# Editing an antibody against a mycobacterial haemophore domain

The target, from a Mycobacterium haemophore haem-binding domain-containing protein: MAAADVPADEPEPAPASQPNCTAADLAQVSSGVAAATSAYLFTHPDVNDYFTSLKGQPRSDMRDQLKQYMDANPQTHADLEGIRQPLTDFQNRCR

The starting antibody Fv, with heavy and light variable domains: VH: QVQLVQSGAEVKKPGASVKVSCKASGYNFTYYFMHWVRQAPGQRPEWMGWILPYNGQTKYSQKFQDRVNLTRDTSASTVFMELINLRFEDTAIYYCIRGSSYNPWGQGTLVTVSS VL: EIVLTQSPLSLPVTLGQPASISCRSSQDLLDSDGETYLNWFQQRPGQSPRRLIYKVSNRDSGVPDRFSGSGSGTDFTLRISRVEAEDIGVYYCMQNLKTPLTFGQGTRLEIK

Here is the predicted structure of the unmutated complex.
């Protein structure tokens, strides 16, 4: 929808869309996070192998295994949180 | 079905060591943490440590870190717990436990330390 | 390390009546992922412990619906709506938020 974007200068406390909070912006942020995650996993084969193994587990086990793995590997946890930061920032900004 | 089968009961003298095995079946052994706890008679379970068979990484309770060693044989789907320099207070039932869900527990291995 | 304190330590109950067991944690068991890592285990005489409840209120597969868990923060409760003879044993709360994993003292459930 093109015409609604008087980017503008409106001081809107809760508009239907805010600058940089559109569906296209979410898609852009998500795509960037996905690409960075992929690059990280390709350069960290131990992490990639473990994440790949989760696909063969019962769904209830996957989340718990991931938590335990991240607790055992705090640098990996920090790296992945950093990679996800743009999405977290988007979500906080665009409530 | 997920199953953890431990080696049989042991009787040891003070100062000796014990090695308890835990053979896993029915799930992807390599990628689940395996925990070890012990339970002295009438006491609550006490956590000793974990091993991740995938890479052999371990973490030990501070109480046991100088005396416990966890190892695995991935081809046999088996984890081993070795406790050295045994004391009378090490008399307990030792359990392996599949991580993440902490279910199931092995059937337990009674280790009795007596002179 | 996180200390778990159960009460009561001994719980005589009449068959068919409800039972309640309390567990208090020395720290909040809520993780940044939004989950609370408090579990309940049953140990029947002569057997290994069996998980009943995980993440405060979720029953494990095969656990009768007369068992329920509740609580938040540092205070948690296991309830049995109608005690049956097979429920005799010791009940432990356990936290898996942080290592070392720690257990409560246990509550011995007995039939009056």
């Amino acid at each position: 929808m093109a015409a609604a974007d008087v980017p503008a200068d409106e001081p809107e406390p809760a508009p239907a869309s805010q600058p940089n909070c559109t569906a296209a912006d979410l898609a852009q942020v998500s795509s960037g996070v996905a690409a960075a995650t992929s690059a990280y996993l390709f350069t960290h084969p131990d992490v990639n192998d473990y994440f790949t193994s989760l696909k063969g587990q019962p769904r209830s086990d996957m989340r718990d295994q991931l938590k335990q793995y991240m607790d055992a590997n705090p640098q990996t946890h920090a790296d992945l949180e950093g990679i996800r930061q743009p999405l977290t920032d988007f979500q906080n900004r665009c409530r | 079905q997920v199953q953890l089968v431990q080696s049989g009961a042991e009787v040891k003298k003070p100062g000796a060591s014990v090695k308890v095995s835990c053979k896993a079946s029915g799930y992807n052994f390599t990628y689940y943490f395996m925990h070890w706890v012990r339970q002295a008679p009438g006491q609550r379970p006490e956590w000793m440590g974990w091993i991740l068979p995938y890479n052999g990484q371990t973490k030990y309770s501070q109480k046991f870190q100088d005396r416990v060693n966890l190892t695995r044989d991935t081809s046999a789907s088996t984890v081993f717990m070795e406790l050295i320099n045994l004391r009378f207070e090490d008399t307990a039932i030792y359990y392996c436990i599949r991580g993440s869900s902490y279910n199931p527990w092995g059937q337990g291995t009674l280790v009795t330390v007596s002179s | 390390e996180i200390v778990l304190t159960q009460s009561p330590l001994s719980l005589p109950v009449t068959l068919g009546q409800p039972a309640s067991i309390s567990c208090r944690s020395s720290q909040d068991l809520l993780d940044s992922d939004g989950e609370t890592y408090l579990n309940w285990f049953q140990q029947r005489p002569g057997q290994s412990p069996r998980r009943l409840i995980y993440k405060v209120s979720n029953r494990d597969s095969g656990v009768p619906d007369r068992f329920s868990g509740s609580g938040s923060g540092t205070d948690f409760t296991l309830r049995i709506s109608r005690v049956e003879a097979e429920d005799i044993g010791v009940y432990y709360c356990m936290q898996n938020l942080k290592t070392p994993l720690t257990f409560g003292q246990g509550t011995r459930l007995e039939i009056k």

The site was mostly helical, running from D46 to H77. It offered the aromatic rings of Y50 and Y69, polar groups such as S53, Q65 and Q68, and a charged stretch containing D61, R63, D64 and K67. The heavy chain covered most of it, while the light chain faced R63, D64 and K67.

Antibody residues are labelled heavy or light and numbered sequentially along each chain; unlabelled residues belong to the target. Each mutant was compared with the template, the best design up to that point. All structures and binding outcomes were computed, and none was measured.

## 1. Heavy L52H

Heavy L52H lowered predicted affinity. In CDR-H2, the leucine had rested against Y50 and Y69. Histidine instead hydrogen-bonded to the side chain and backbone of S53, and the antibody adopted a different pose. Those bonds apparently could not replace a nonpolar contact with the rings, so the starting design remained the template.

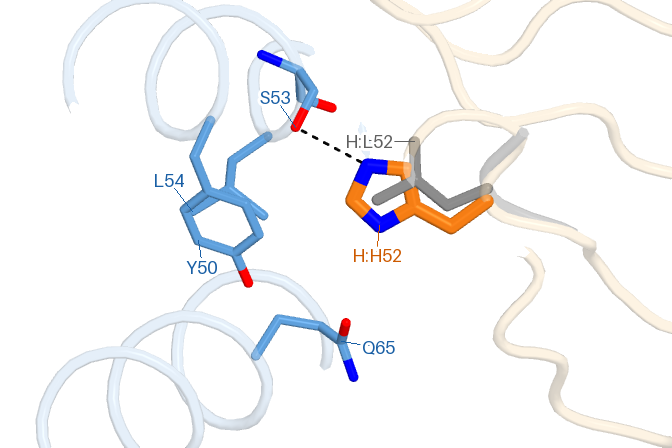
Heavy L52H near Y50, S53, L54 and Q65, with the old binder laid onto the new pose (old side chain gray, new one orange, target residues blue). In every panel, a dashed line is a polar contact in that particular model; some don't hold up in repeat predictions, and the text doesn't count them.

## 2. Light D31Y

With light D31Y, computed binding went up. This CDR-L1 aspartate had formed a salt bridge with K67, whereas tyrosine packed against it. Lysine has a long hydrocarbon stem, which a ring can cover. The backbones of light N96 and light L97 also gained hydrogen bonds to K67, and these may have contributed. This mutant became the template.

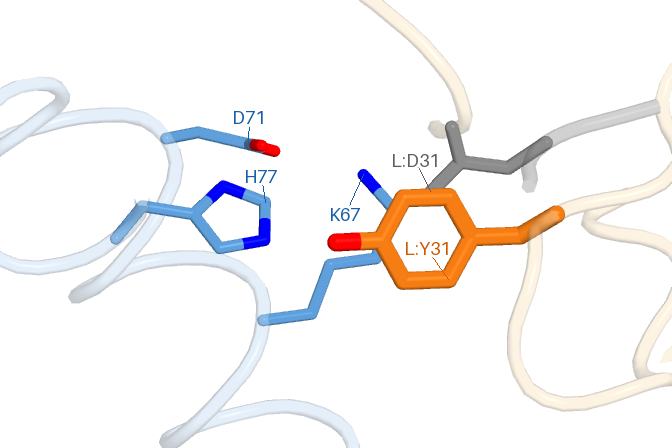
Light D31Y with K67, D71 and H77.

## 3. Heavy L52H

Heavy L52H, now alongside light Y31, was far less likely to bind, by the model. Leucine had still touched Y50, but with histidine no reliable pose emerged. Histidine had thus fared poorly in both backgrounds, suggesting a preference for a nonpolar side chain, and leucine stayed.

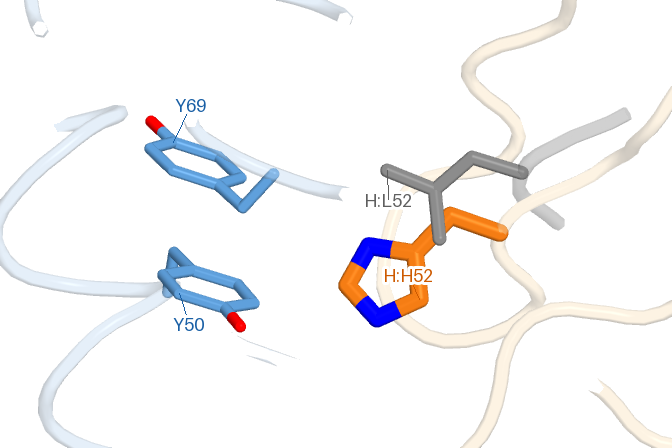
Heavy L52H with Y50 and Y69.

## 4. Heavy Y31V and heavy Y54F

The mutant combining heavy Y31V and heavy Y54F was expected to be a stronger binder. In CDR-H1, valine kept a backbone hydrogen bond to Y50, lost the one to Q65, and extended its packing from Y50 and S53 to L54 and Q57. In CDR-H2, phenylalanine gave up the tyrosine's hydrogen bonds to D46 and D49 but lay across D49, Y50 and S53.

The backbones of heavy F33 and heavy G99 gained bonds to Q65 and Q68, respectively, while light E35 lost its salt bridge to R63. A closer nonpolar fit around Y50 plausibly helped, though neither edit could be credited alone. Both entered the template.

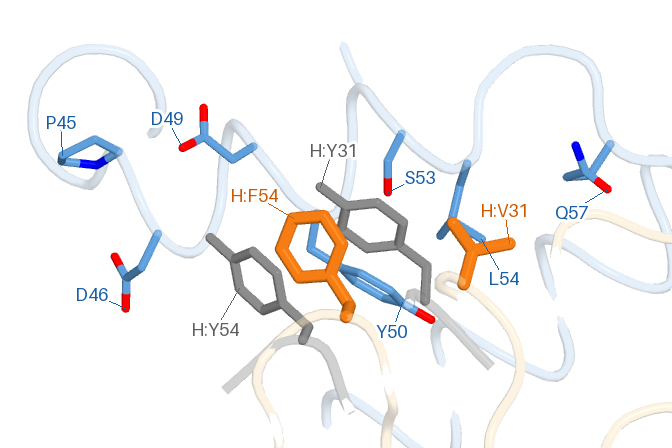
Heavy Y31V and heavy Y54F with D46, D49, Y50, S53, L54 and Q57.

## 5. Heavy F33N and light Y31N

Predicted affinity fell sharply with heavy F33N and light Y31N. The CDR-H1 phenylalanine had contacted Q68 and Y69 and bonded to Q65 through its backbone; asparagine retained only Q68. Heavy H35 also lost its hydrogen bond to Q68, while light N31 still touched K67. Exchanging two rings for small amides probably left the interface underfilled, and neither edit was kept.

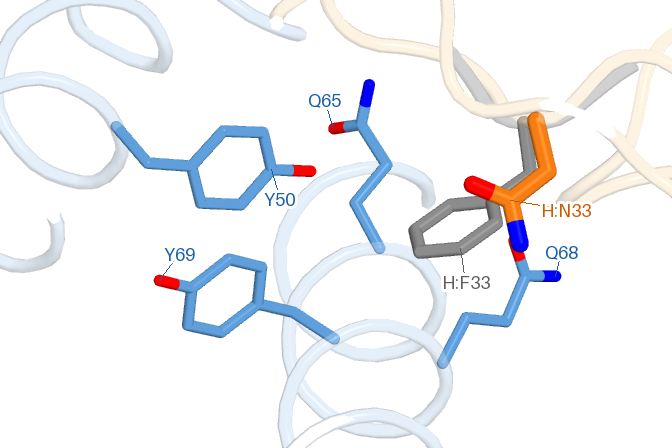
Heavy F33N with Y50, Q65, Q68 and Y69.

## 6. Heavy F54Q

Heavy F54Q was expected to be a much weaker binder. Glutamine still reached Y50 and hydrogen-bonded to S53, but no longer packed against D49 or S53. The backbone bonds from heavy F33 and heavy G99 disappeared too. A flexible, polar chain seemed a poor substitute for a flat ring, and the template stood.

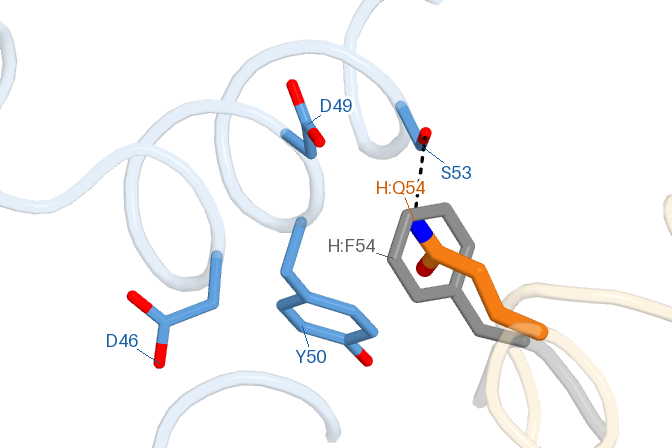
Heavy F54Q with D46, D49, Y50 and S53.

## 7. Heavy F54L

Computed binding went down with heavy F54L, though less steeply than with glutamine. Leucine touched only Y50, and the same backbone bonds were lost. Nonpolar character alone was apparently insufficient without the ring's breadth, so phenylalanine stayed.

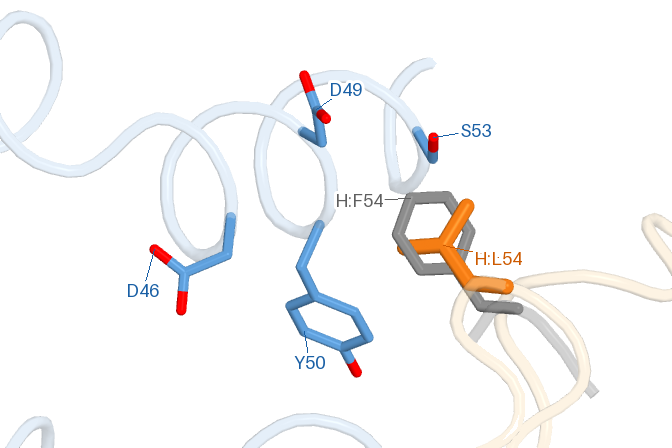
Heavy F54L with D46, D49, Y50 and S53.

## 8. Heavy F54Y and light Y31K

Heavy F54Y with light Y31K gave a lower predicted affinity. The restored tyrosine covered D49 and Y50 but missed S53. Light K31 stayed against K67 and added a salt bridge to D71, though it also put a positive charge beside another lysine. Either edit might have been responsible, and both were dropped.

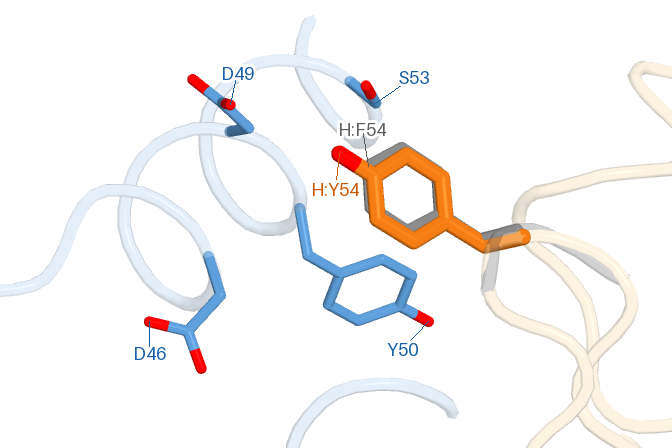
Heavy F54Y with D46, D49, Y50 and S53.

## 9. Heavy F54P and light Y31L

By the model, heavy F54P plus light Y31L made binding far less likely. Proline made no lasting contact with the target, and neighbouring heavy V31 lost touch with L54. Light L31 still met K67. The emptied patch at Y50 was a plausible cause, although the light edit may have shared the blame. The template was unchanged.

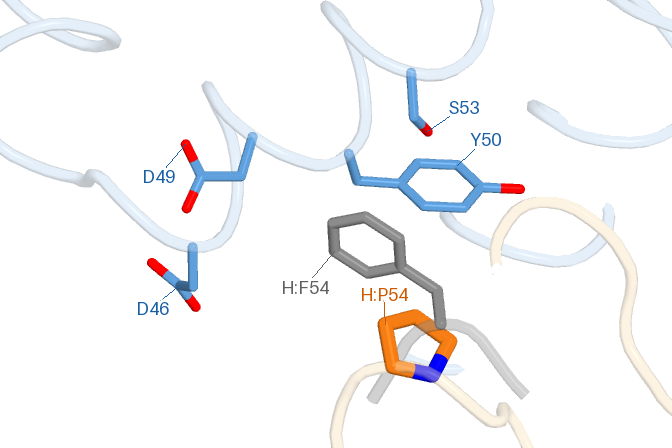
Heavy F54P with D46, D49, Y50 and S53.

## 10. Heavy S100H

Predicted affinity was lower with heavy S100H. This CDR-H3 serine had hydrogen-bonded to D61; histidine kept that bond and added packing on D61 and D64. However, heavy Y32 stopped packing on Q57, and heavy F33 lost its bond to Q65. The extra bulk may have disturbed CDR-H1, and serine was retained.

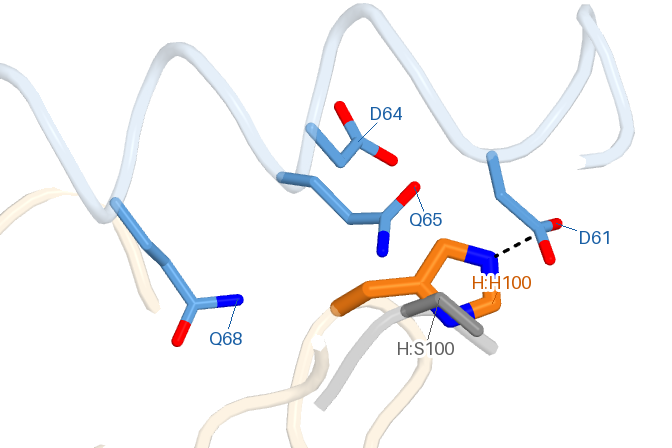
Heavy S100H with D61, D64, Q65 and Q68.

## 11. Light Y31L and light Y37R

Together, light Y31L and light Y37R were expected to weaken binding. Both CDR-L1 tyrosines had lain against K67. Leucine kept that contact, whereas arginine left it for a salt bridge with D64. The new charge pair apparently did not make up for the rings, though the edits could not be separated. Neither was carried forward.

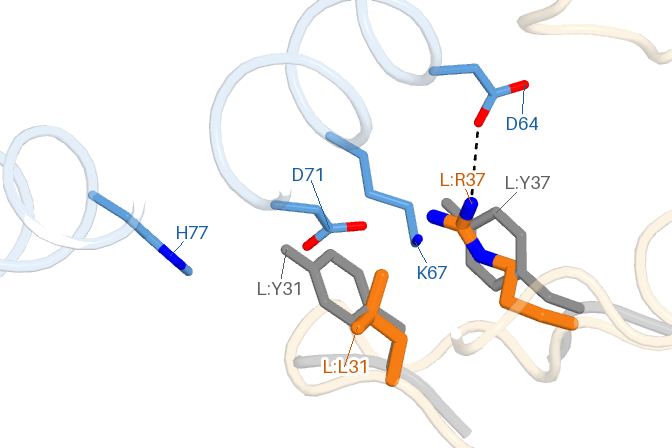
Light Y31L and light Y37R with D64, K67, D71 and H77.

## 12. Heavy G99V and light N96D

Computed binding hardly moved with heavy G99V and light N96D. In CDR-H3, the valine backbone bonded to Q65 as well as Q68. In CDR-L3, a marginal contact with K67 became a backbone hydrogen bond. Heavy R98 gained a salt bridge to D61 as heavy S100 lost its bond there. Gains and losses may have cancelled, and the template stayed.

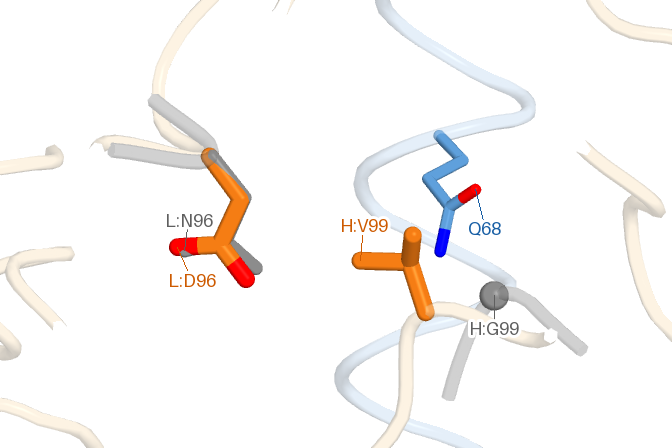
Heavy G99V and light N96D, shown with Q68.

## 13. Heavy S100N

Heavy S100N was less likely to bind, by the model. Like histidine, asparagine preserved the hydrogen bond to D61 and added packing there, while heavy Y32 and heavy F33 suffered the same losses. The repetition suggested that this position suited a small side chain, and serine remained.

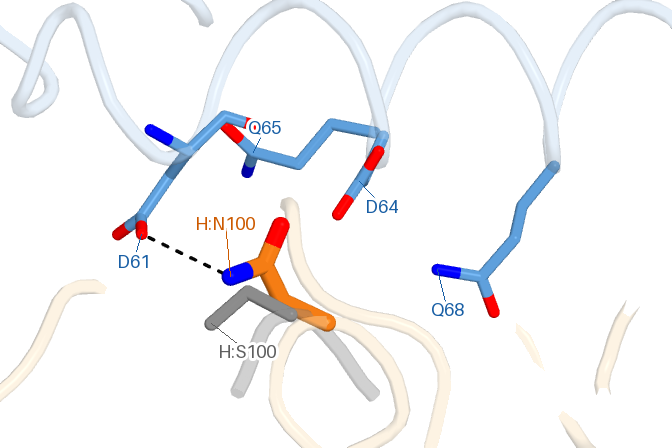
Heavy S100N with D61, D64, Q65 and Q68.

## 14. Heavy F33L and light Y31F

Heavy F33L paired with light Y31F sent computed binding down steeply. Like asparagine before it, heavy L33 kept Q68 but lost Y69 and the bond to Q65, and heavy H35 again let go of Q68. Light F31 held K67 and reached H77. The conservative light edit made the missing heavy-chain ring the likelier cause, without proving it. Both edits were discarded.

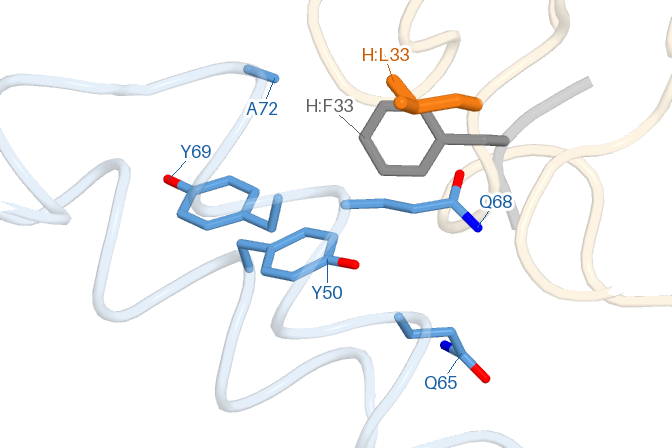
Heavy F33L with Y50, Q65, Q68, Y69 and A72.

## 15. Light D33E and light L97A

Light D33E with light L97A left predicted affinity about level. The CDR-L1 aspartate had only grazed R63, and glutamate found no stable partner. In CDR-L3, alanine preserved the bond to K67, as a backbone interaction can survive a side-chain swap. The template was retained.

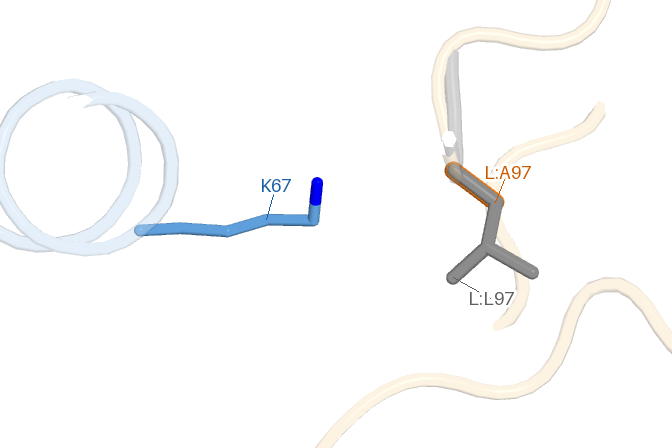
Light L97A with K67.

## 16. Heavy N28H

Heavy N28H was expected to bind about as well as the template. Both asparagine and histidine merely brushed S53 and Q57, suggesting that this CDR-H1 position contributed little. Light E35 regained its salt bridge to R63 without evident benefit, and the edit was not kept.

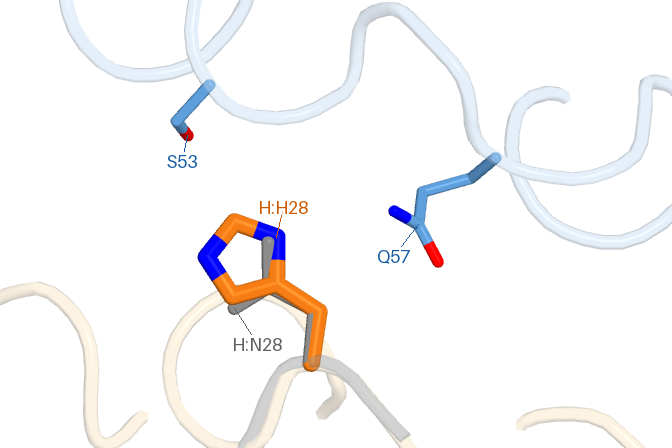
Heavy N28H with S53 and Q57.

## 17. Heavy Y102E and light Y31W

With heavy Y102E and light Y31W, computed binding was roughly unchanged. The CDR-H3 tyrosine had scarcely reached Q68, and glutamate brought negative charge close to D61 and D64. Tryptophan covered both K67 and H77. Wider packing may have offset repulsion, or both edits may have mattered little. Neither was adopted.

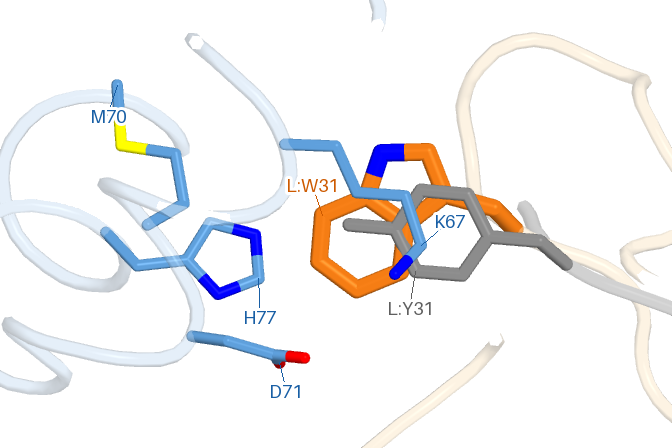
Light Y31W with K67, M70, D71 and H77.

## The final design

The best design was mutant 4, carrying light D31Y, heavy Y31V and heavy Y54F. Its predicted affinity was far higher than that of the starting antibody, and its interface was modelled with confidence.

Its sequence: VH: QVQLVQSGAEVKKPGASVKVSCKASGYNFTVYFMHWVRQAPGQRPEWMGWILPFNGQTKYSQKFQDRVNLTRDTSASTVFMELINLRFEDTAIYYCIRGSSYNPWGQGTLVTVSS VL: EIVLTQSPLSLPVTLGQPASISCRSSQDLLYSDGETYLNWFQQRPGQSPRRLIYKVSNRDSGVPDRFSGSGSGTDFTLRISRVEAEDIGVYYCMQNLKTPLTFGQGTRLEIK

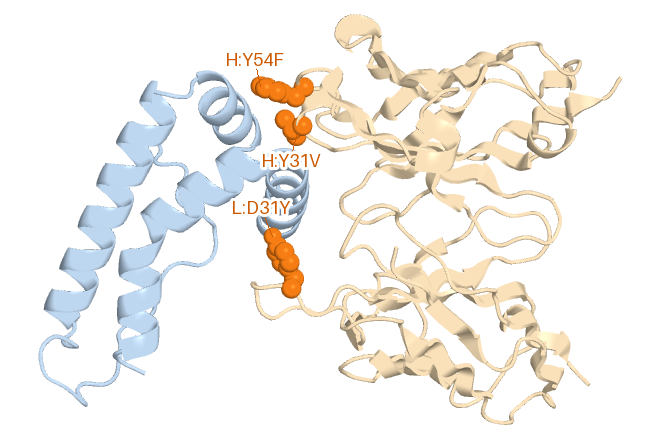
The whole final complex, with the target pale blue, the binder pale orange and side chains that differ from the start as orange spheres.

## What the predictions favored

Around Y50 and Y69, the predictions favored nonpolar packing: compact heavy V31, aliphatic heavy L52, and rings at heavy F54 and, less certainly, heavy F33. At K67 they favored tyrosine over aspartate at light 31, with light Y37 alongside; other rings at light 31 were tried only with a second edit.

Polar contacts completed the modelled interface. Heavy Y32 bonded to Q57 and D61, small heavy S100 to D61, and heavy H35 to Q68, while light K55 paired with D64. Backbone bonds reached Y50, Q65, K67 and Q68.

The changes to avoid, by these predictions, were histidine at heavy 52, loss of the ring at heavy 54 or probably heavy 33, and extra bulk at heavy 100. New hydrogen bonds and salt bridges did not raise computed binding when they came at the cost of packing on Y50, Y69 or K67.